The target was a bacterial DUF1579 domain-containing protein.

Target sequence: MPRLWKKGRGKLGVLAPLHGAWVAEAESPRGPLRCYRQLAPVLGGKYLQLDVRWEFGSATAGAAYEERALIGEGADGAVGFWSFTSDGKRSEGTLADVTDLHAEAVGFEADMPAGRARMAYWPAEDGGFHWVVEAKTKAGWRRFTEHHYRAAPVSSGVRRSSERHDGNVAAESLAPLTTP

Starting minibinder: MDEFEKKIKEIVERVFEELDDPEEIHDRIVDEVAELAKKYPPVEYLAFRYMYKYIEIYEERRR

Folding the sequences together gives this model.
């Protein structure tokens, strides 16, 4: 049965249809590609956490791409998106009107020193959603990416990465993540 | 560096060599990278990320 695209209450309620774990499957030059997205409330419901993992079909999954982001109300009262990715980059954006793409679309716009970008989500007929990334030019928005996400089994998604943050001393854990 | 990232870096580098206006540079790179990404649809988000990585690098070099 398809999941309803039903927005919730409050400033973050517009993202309620995206809660849960989702998978998109596609082909890539590096073999089959599986993309996972998980969105869940954190920090007492004041924020949503997005976890993303792209897995290429190679057994050496070291080519995996990861993203972790928080979504919530910023200092100016707008809903913000703050993202960190496994290539070492940081991104931020704000909730934006993307209904030119689809009447029920929700999304974010980023204004970067080098230009403007956006991402948008809207319902698919099978109870999943479409996700796109676009860059702004004088001729309009130019699309780069389009995925079709479907609900994932509860035991899949980014939590399968088995990350430990409570004192792990891996190279990433040598950053000031925890205090003694 | 994989071949896809290398191609994007080469596009960015070339456009910065050919043009001077920041807005024209940006839009040309977006168009060329988007056309390249059509050949690799499942990885267009990586194309987007690589594109802005190198735009920022070459903008910084001009300062």
């Amino acid at each position: 049965m398809p999941r309803l695209w039903k927005k919730g209450r409050g400033k973050l309620g517009v993202l309620a249809p995206l809660h849960g774990a989702w998978v998109a499957e596609a082909e890539s030059p590096r073999g089959p590609l599986r993309c996972y997205r998980q969105l869940a409330p954190v920090l007492g419901g004041k924020y949503l956490q997005l976890d993303v993992r792209w897995e290429f079909g190679s057994a050496t999954a070291g080519a995996a791409y990861e993203e972790r982001a928080l979504i919530g109300e910023g200092a100016d009262g707008a809903v913000g998106f703050w993202s960190f990715t496994s290539d070492g980059k940081r991104s931020e954006g704000t909730l934006a009107d993307v209904t030119d793409l689809h009447a029920e679309a929700v999304g974010f716009e980023a204004d970067m020193p080098a230009g403007r970008a956006r991402m948008a989500y809207w319902p698919a007929e099978d109870g999943g959603f479409h996700w796109v990334v676009e860059a702004k030019t004088k001729a309009g928005w130019r699309r780069f990416t389009e995925h079709h996400y479907r609900a994932a089994p509860v035991s899949s998604g980014v939590r399968r990465s088995s990350e430990r943050h409570d004192g792990n001393v891996a190279a990433e854990s040598l950053a000031p993540l925890t205090t003694p | 560096m994989d071949e896809f990232e290398k191609k994007i870096k080469e596009i960015v580098e070339r456009v910065f060599e050919e043009l001077d206006d920041p807005e024209e540079i940006h839009d040309r790179i977006v168009d060329e990278v988007a056309e390249l990404a059509k050949k690799y649809p499942p990885v267009e988000y990586l194309a987007f990320r690589y594109m802005y990585k190198y735009i920022e690098i070459y903008e910084e070099r001009r300062r």

Every structure and binding outcome described here was predicted computationally, and none was measured.

The first variant, p.Tyr45Gly, gave a predicted gain and became the template. In the binder's third helix, Tyr45 had rested against target Trp54, Tyr65, Trp131, Val133 and Thr145. Glycine gave up that packing but kept the backbone hydrogen bond to Thr145, while binder Val43 reached target Pro29. Lost packing does not explain a gain, though the bulky ring may have hindered the binder from settling.

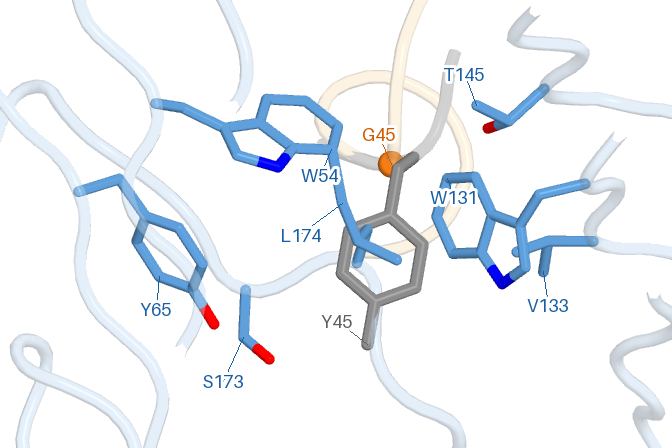
The p.Tyr45Gly site near target Trp54, Tyr65, Trp131, Val133 and Thr145, with the old side chain in gray, the new residue in orange and target residues in blue. Only one of the repeated predictions is pictured each time, with dashes for its possible hydrogen bonds; the text goes by what most predictions agree on, which may be fewer bonds.

Combining p.Asp2Trp, p.Ala37Gly, p.Glu44Gln and p.Phe48Leu produced a predicted loss. On helix 3, Leu48 retained target Val133 and Phe144 but missed Met112 and Ala117, which phenylalanine had reached. Near the binder's N terminus, Trp2 traded a salt bridge with target Arg30 for packing on Phe56. Gly37 lost a faint contact with target Phe144, while Gln44 hydrogen-bonded to that residue's backbone. Reduced hydrophobic coverage was a plausible cause, although no replacement was isolated.

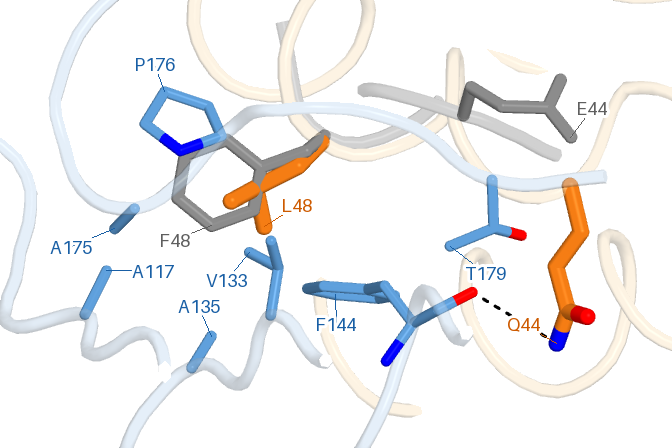
The p.Phe48Leu and p.Glu44Gln replacements, with target Ala117, Val133, Ala135 and Phe144.

With p.Val33Ser, predicted binding was essentially unchanged, and the template stayed. Serine lay against target Phe144 as valine had, suggesting that this helix 2 position did not need a branched hydrophobic side chain.

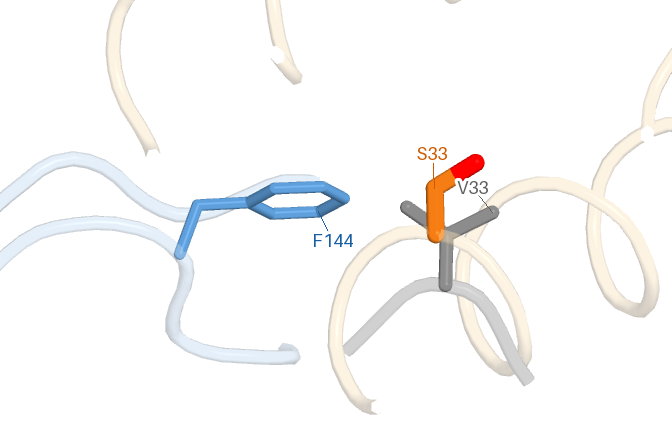
The p.Val33Ser replacement beside target Phe144.

The replacement p.Lys7Arg was neutral in the prediction and was set aside. This helix 1 position kept its positive charge and had no lasting contact with the target in either form.

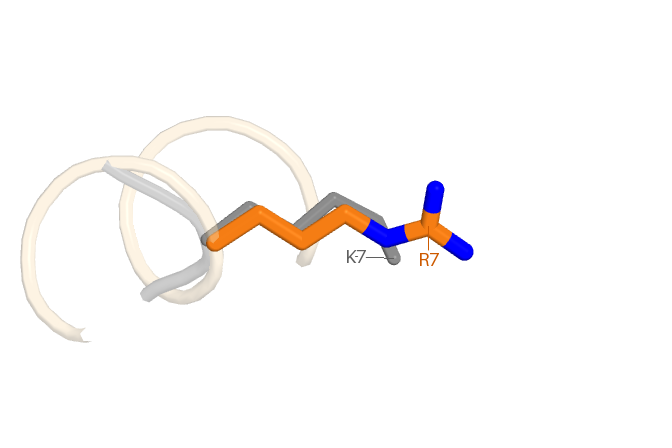
The p.Lys7Arg site, with no target residue near enough to draw.

Next, p.Lys38Arg brought neither a predicted gain nor a loss. On helix 2, Lys38 had sat close to the similarly charged target Arg142. Arginine avoided that encounter but found no steady partner, and the template kept lysine.

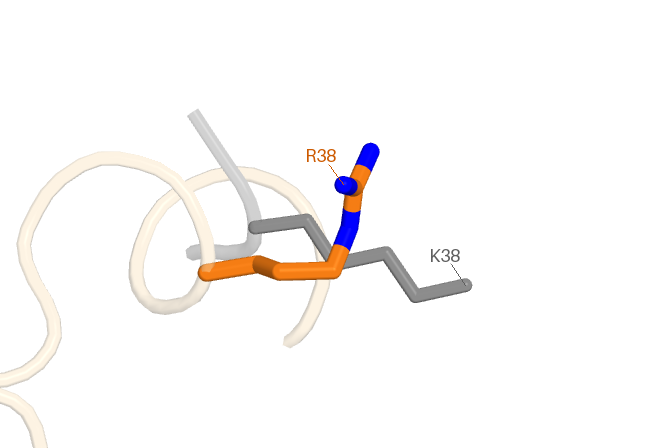
The p.Lys38Arg site, with no target residue within drawing range.

A variant carrying p.Pro41Gln, p.Val43Pro, p.Glu44Ala and p.Arg49Lys showed a large predicted gain and became the template. The binder shifted on the target. In the loop before helix 3, Gln41 packed against target Ser28, where proline had only grazed Glu27, and position 43 moved from target Pro29 to the rings of Trp54 and Tyr65. Ala44 met target Val133, whereas glutamate had touched Thr145. Lys49 preserved arginine's salt bridge to target Asp87 and added packing on Lys89.

Binder Leu46, Ala47 and Tyr52 also picked up contacts with target Asp87, Phe144 and Pro113, respectively, while the salt bridge from binder Asp2 to target Arg30 disappeared. Compact, nonpolar residues at 43 and 44 probably suited this hydrophobic surface, but the credit belonged to the replacements as a group.

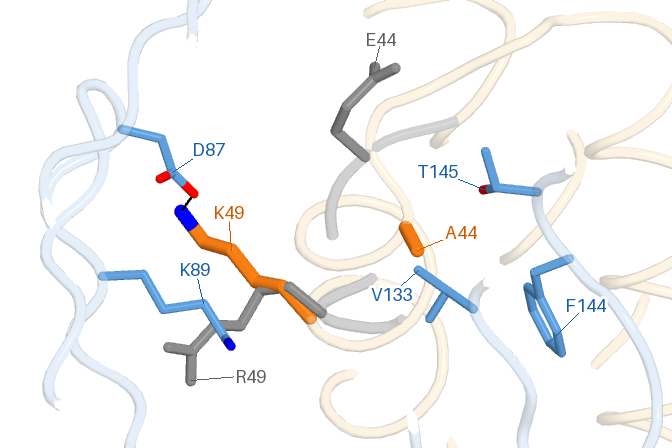
The p.Arg49Lys and p.Glu44Ala replacements, with the old binder laid onto the new pose, near target Asp87, Lys89, Val133, Phe144 and Thr145.

Introducing p.Ala37Thr led to a predicted loss, so it was not adopted. Alanine in helix 2 had only brushed target Phe144, whereas threonine packed against it and hydrogen-bonded to its backbone. These added contacts did not account for the outcome.

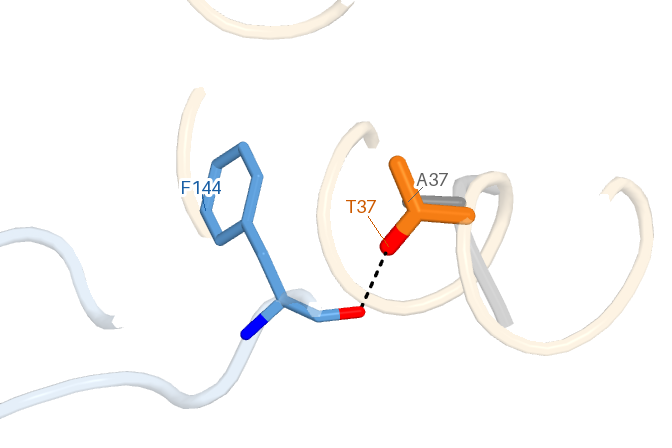
The p.Ala37Thr replacement next to target Phe144.

Pairing p.Ala37Thr with p.Pro42Glu yielded a predicted gain, and both entered the template. Thr37 again packed on target Phe144, now without the hydrogen bond. In the binder's loop, Pro42 had made only glancing contact with target Trp54 and Thr145; glutamate formed a salt bridge with Arg30 and lay against Phe56. Binder Lys38 also reached target Phe144, and binder Gln41 reached target Ala26. Since threonine alone had fared worse, the comparison pointed to Glu42, probably through its charge pairing. Whether Thr37 helped in its company remained unknown.

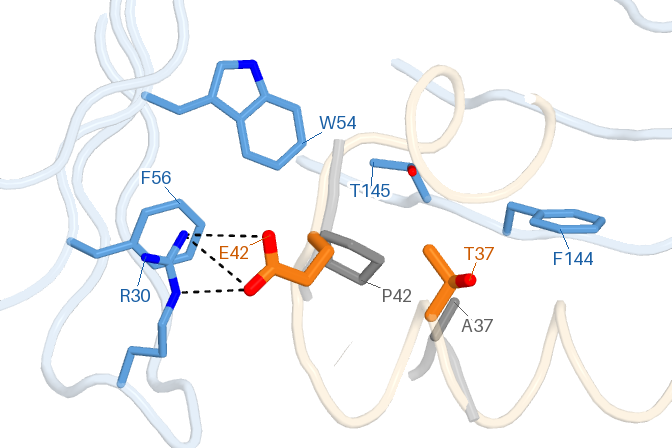
The p.Pro42Glu and p.Ala37Thr replacements, with target Arg30, Trp54, Phe56, Phe144 and Thr145.

Together, p.Lys38Arg and p.Tyr40Met left predicted binding about level and were not kept. Arg38 maintained lysine's packing on target Phe144 and added packing and a backbone hydrogen bond at Arg143. At the end of helix 2, Met40 only skimmed target Ser28 and Pro29, where tyrosine had rested on Pro29. Binder Gln41 also lost touch with target Ala26.

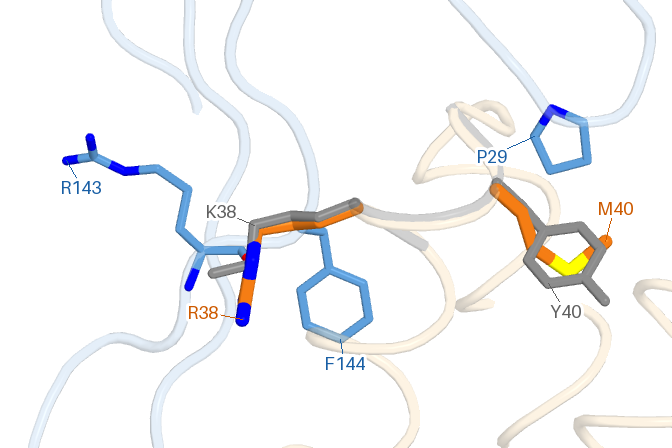
The p.Lys38Arg and p.Tyr40Met replacements near target Pro29, Arg143 and Phe144.

Alone on this template, p.Lys38Arg again made no appreciable predicted difference and was dropped. Arginine formed the same extra contacts with target Arg143, perhaps too exposed to water to add much. The result also suggested that Met40 had been tolerated in the preceding variant, with no benefit from Arg38 masking a cost.

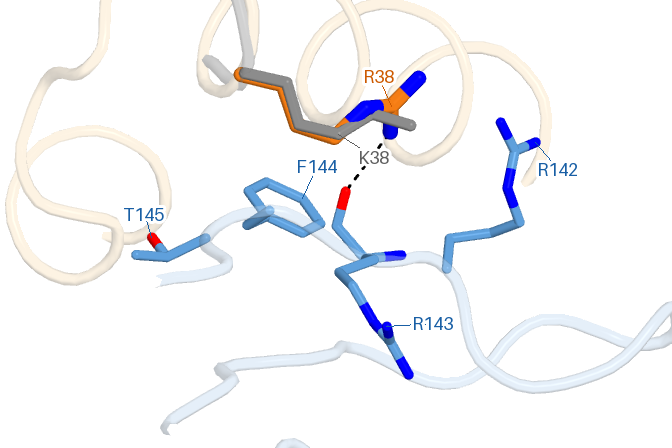
The p.Lys38Arg replacement alongside target Arg142, Arg143, Phe144 and Thr145.

The prediction held steady for p.Glu10Ala with p.Val33Ser, leaving the template as it was. Position 10, in helix 1, had no stable target contact with either side chain. Ser33 again took over valine's contact with target Phe144, which binder Met51 now touched as well.

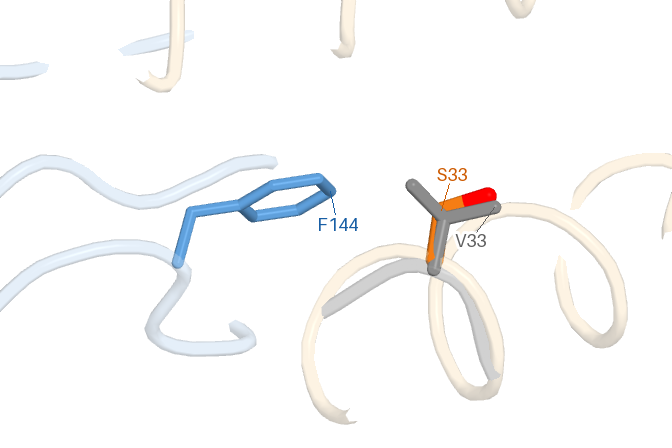
The p.Val33Ser site and target Phe144.

No clear predicted change followed p.Lys38Arg plus p.Leu46Ile, and neither was carried forward. Arg38 once more added contacts with target Arg143. On helix 3, isoleucine packed against target Tyr65 and Asp87 just as its isomer leucine had, although binder Lys49 lost its hydrogen bond to the Asp87 backbone.

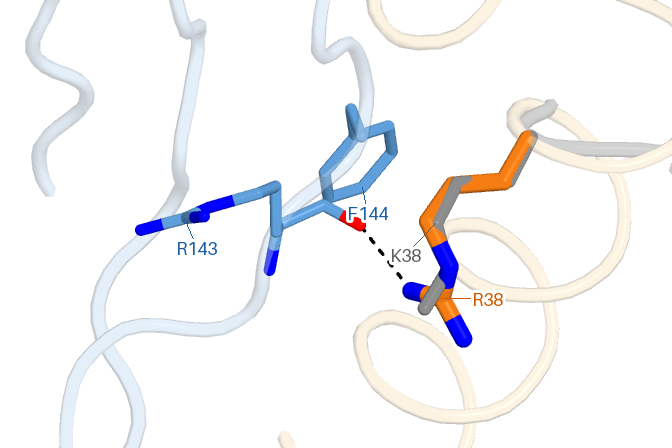
The p.Lys38Arg replacement with target Arg143 and Phe144.

The combination of p.Val33Ser and p.Leu46Ile was likewise predicted to bind about as well as the template, which was retained. Both positions kept their target partners. Binder Met51 gained contact with target Phe144, and binder Lys49 again lost its hydrogen bond to the target Asp87 backbone, which therefore appeared dispensable.

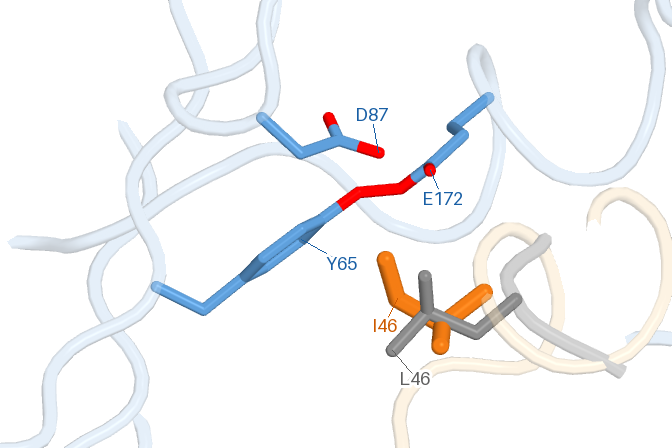
The p.Leu46Ile replacement near target Tyr65 and Asp87.

A predicted loss came from combining p.Gln41Arg, p.Glu42Lys, p.Phe48Gln and p.Tyr52Phe, and the variant was discarded. Gln41 had packed on target Ala26, Ser28 and Leu33 and hydrogen-bonded to His147; arginine kept only Ser28 and bonded to the Glu27 backbone instead. Lys42 put a positive charge beside target Arg30, in place of the salt bridge. Polar Gln48 hydrogen-bonded to the target Glu134 backbone and still touched Phe144, but abandoned Met112, Ala117, Val133 and Ala135. Phe52 exchanged target Pro113 for Gly115, and binder Lys49 lost its salt bridge to target Asp87. Charge repulsion and poorer hydrophobic packing were likely contributors, though their shares could not be separated.

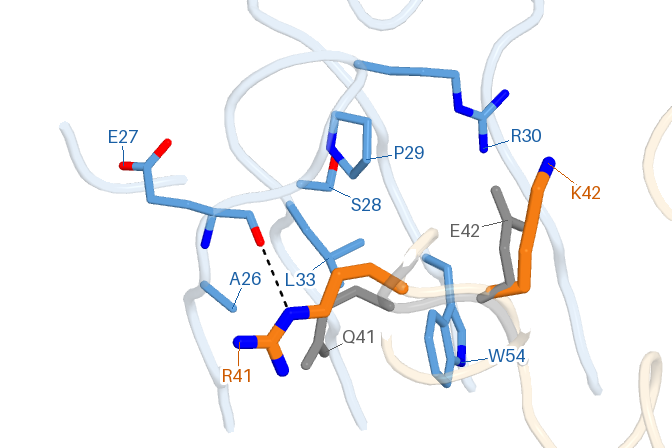
The p.Gln41Arg and p.Glu42Lys replacements, with target Ala26, Glu27, Ser28, Arg30 and Leu33.

Predicted binding barely moved with p.Ile55Met, so isoleucine stayed. Neither side chain at this helix 3 position held a contact with the target, and a new contact between binder Met51 and target Phe144 brought no evident benefit.

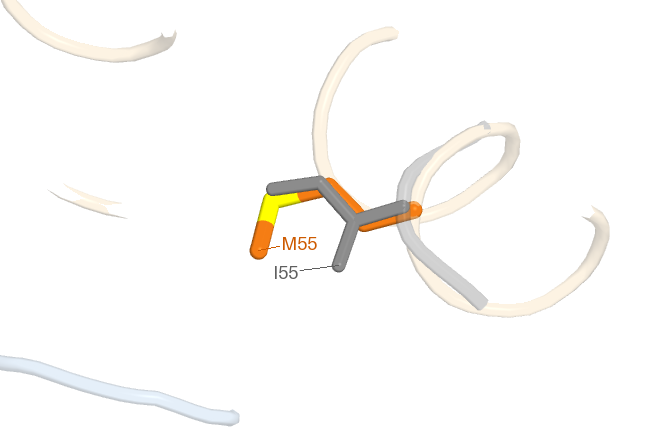
The p.Ile55Met site, with no target residue close enough to show.

The best design overall was the template carrying p.Ala37Thr, p.Pro41Gln, p.Pro42Glu, p.Val43Pro, p.Glu44Ala, p.Tyr45Gly and p.Arg49Lys. It showed a large predicted gain over the starting minibinder, with a confidently modelled interface.

Final sequence: MDEFEKKIKEIVERVFEELDDPEEIHDRIVDEVAELTKKYQEPAGLAFKYMYKYIEIYEERRR

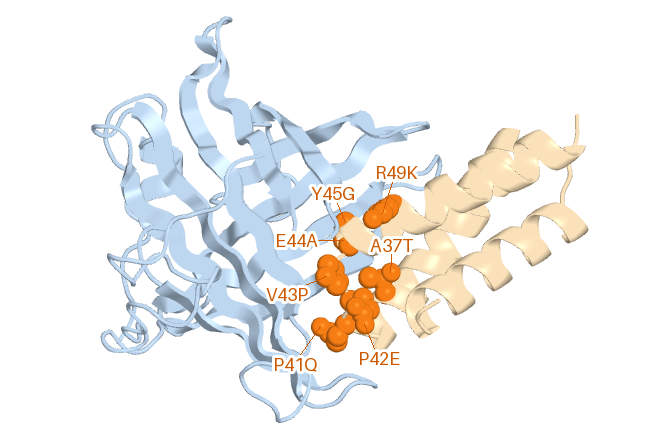
The whole final complex, with the target in pale blue, the binder in pale orange and side chains that differ from the start as orange spheres.

Taken together, the predictions favored a binder that covered the target's hydrophobic strand surface and matched the charges around it. Binder Val30, Val33, Ala34, Thr37, Lys38 and Ala47 surrounded target Phe144. The aromatic ring of binder Phe48 spanned target Met112, Ala117, Val133, Ala135 and Phe144, with binder Tyr52 covering the neighboring stretch from target Met112 to Ala114. At the start of helix 3, the favored residues were compact: Pro43 against target Trp54 and Tyr65, Ala44 against target Val133, and glycine at 45.

Among the polar positions, the predictions favored an acidic residue at binder 42 facing target Arg30, alongside binder Gln41 bonded to target His147 and binder Lys49 paired with target Asp87. Salt bridges from binder Glu23 and Asp31 to target Lys138 and Arg142 were also present, though never tested by replacement. Binder positions 7, 10, 33, 38, 40, 46 and 55 tolerated the alternatives tried without a predicted gain. The predictions argued against tyrosine at 45 in the starting pose and against threonine at 37 without Glu42. Less conclusively, because these came with other replacements, they also disfavored a positive charge at 42 and a smaller or polar side chain at 48.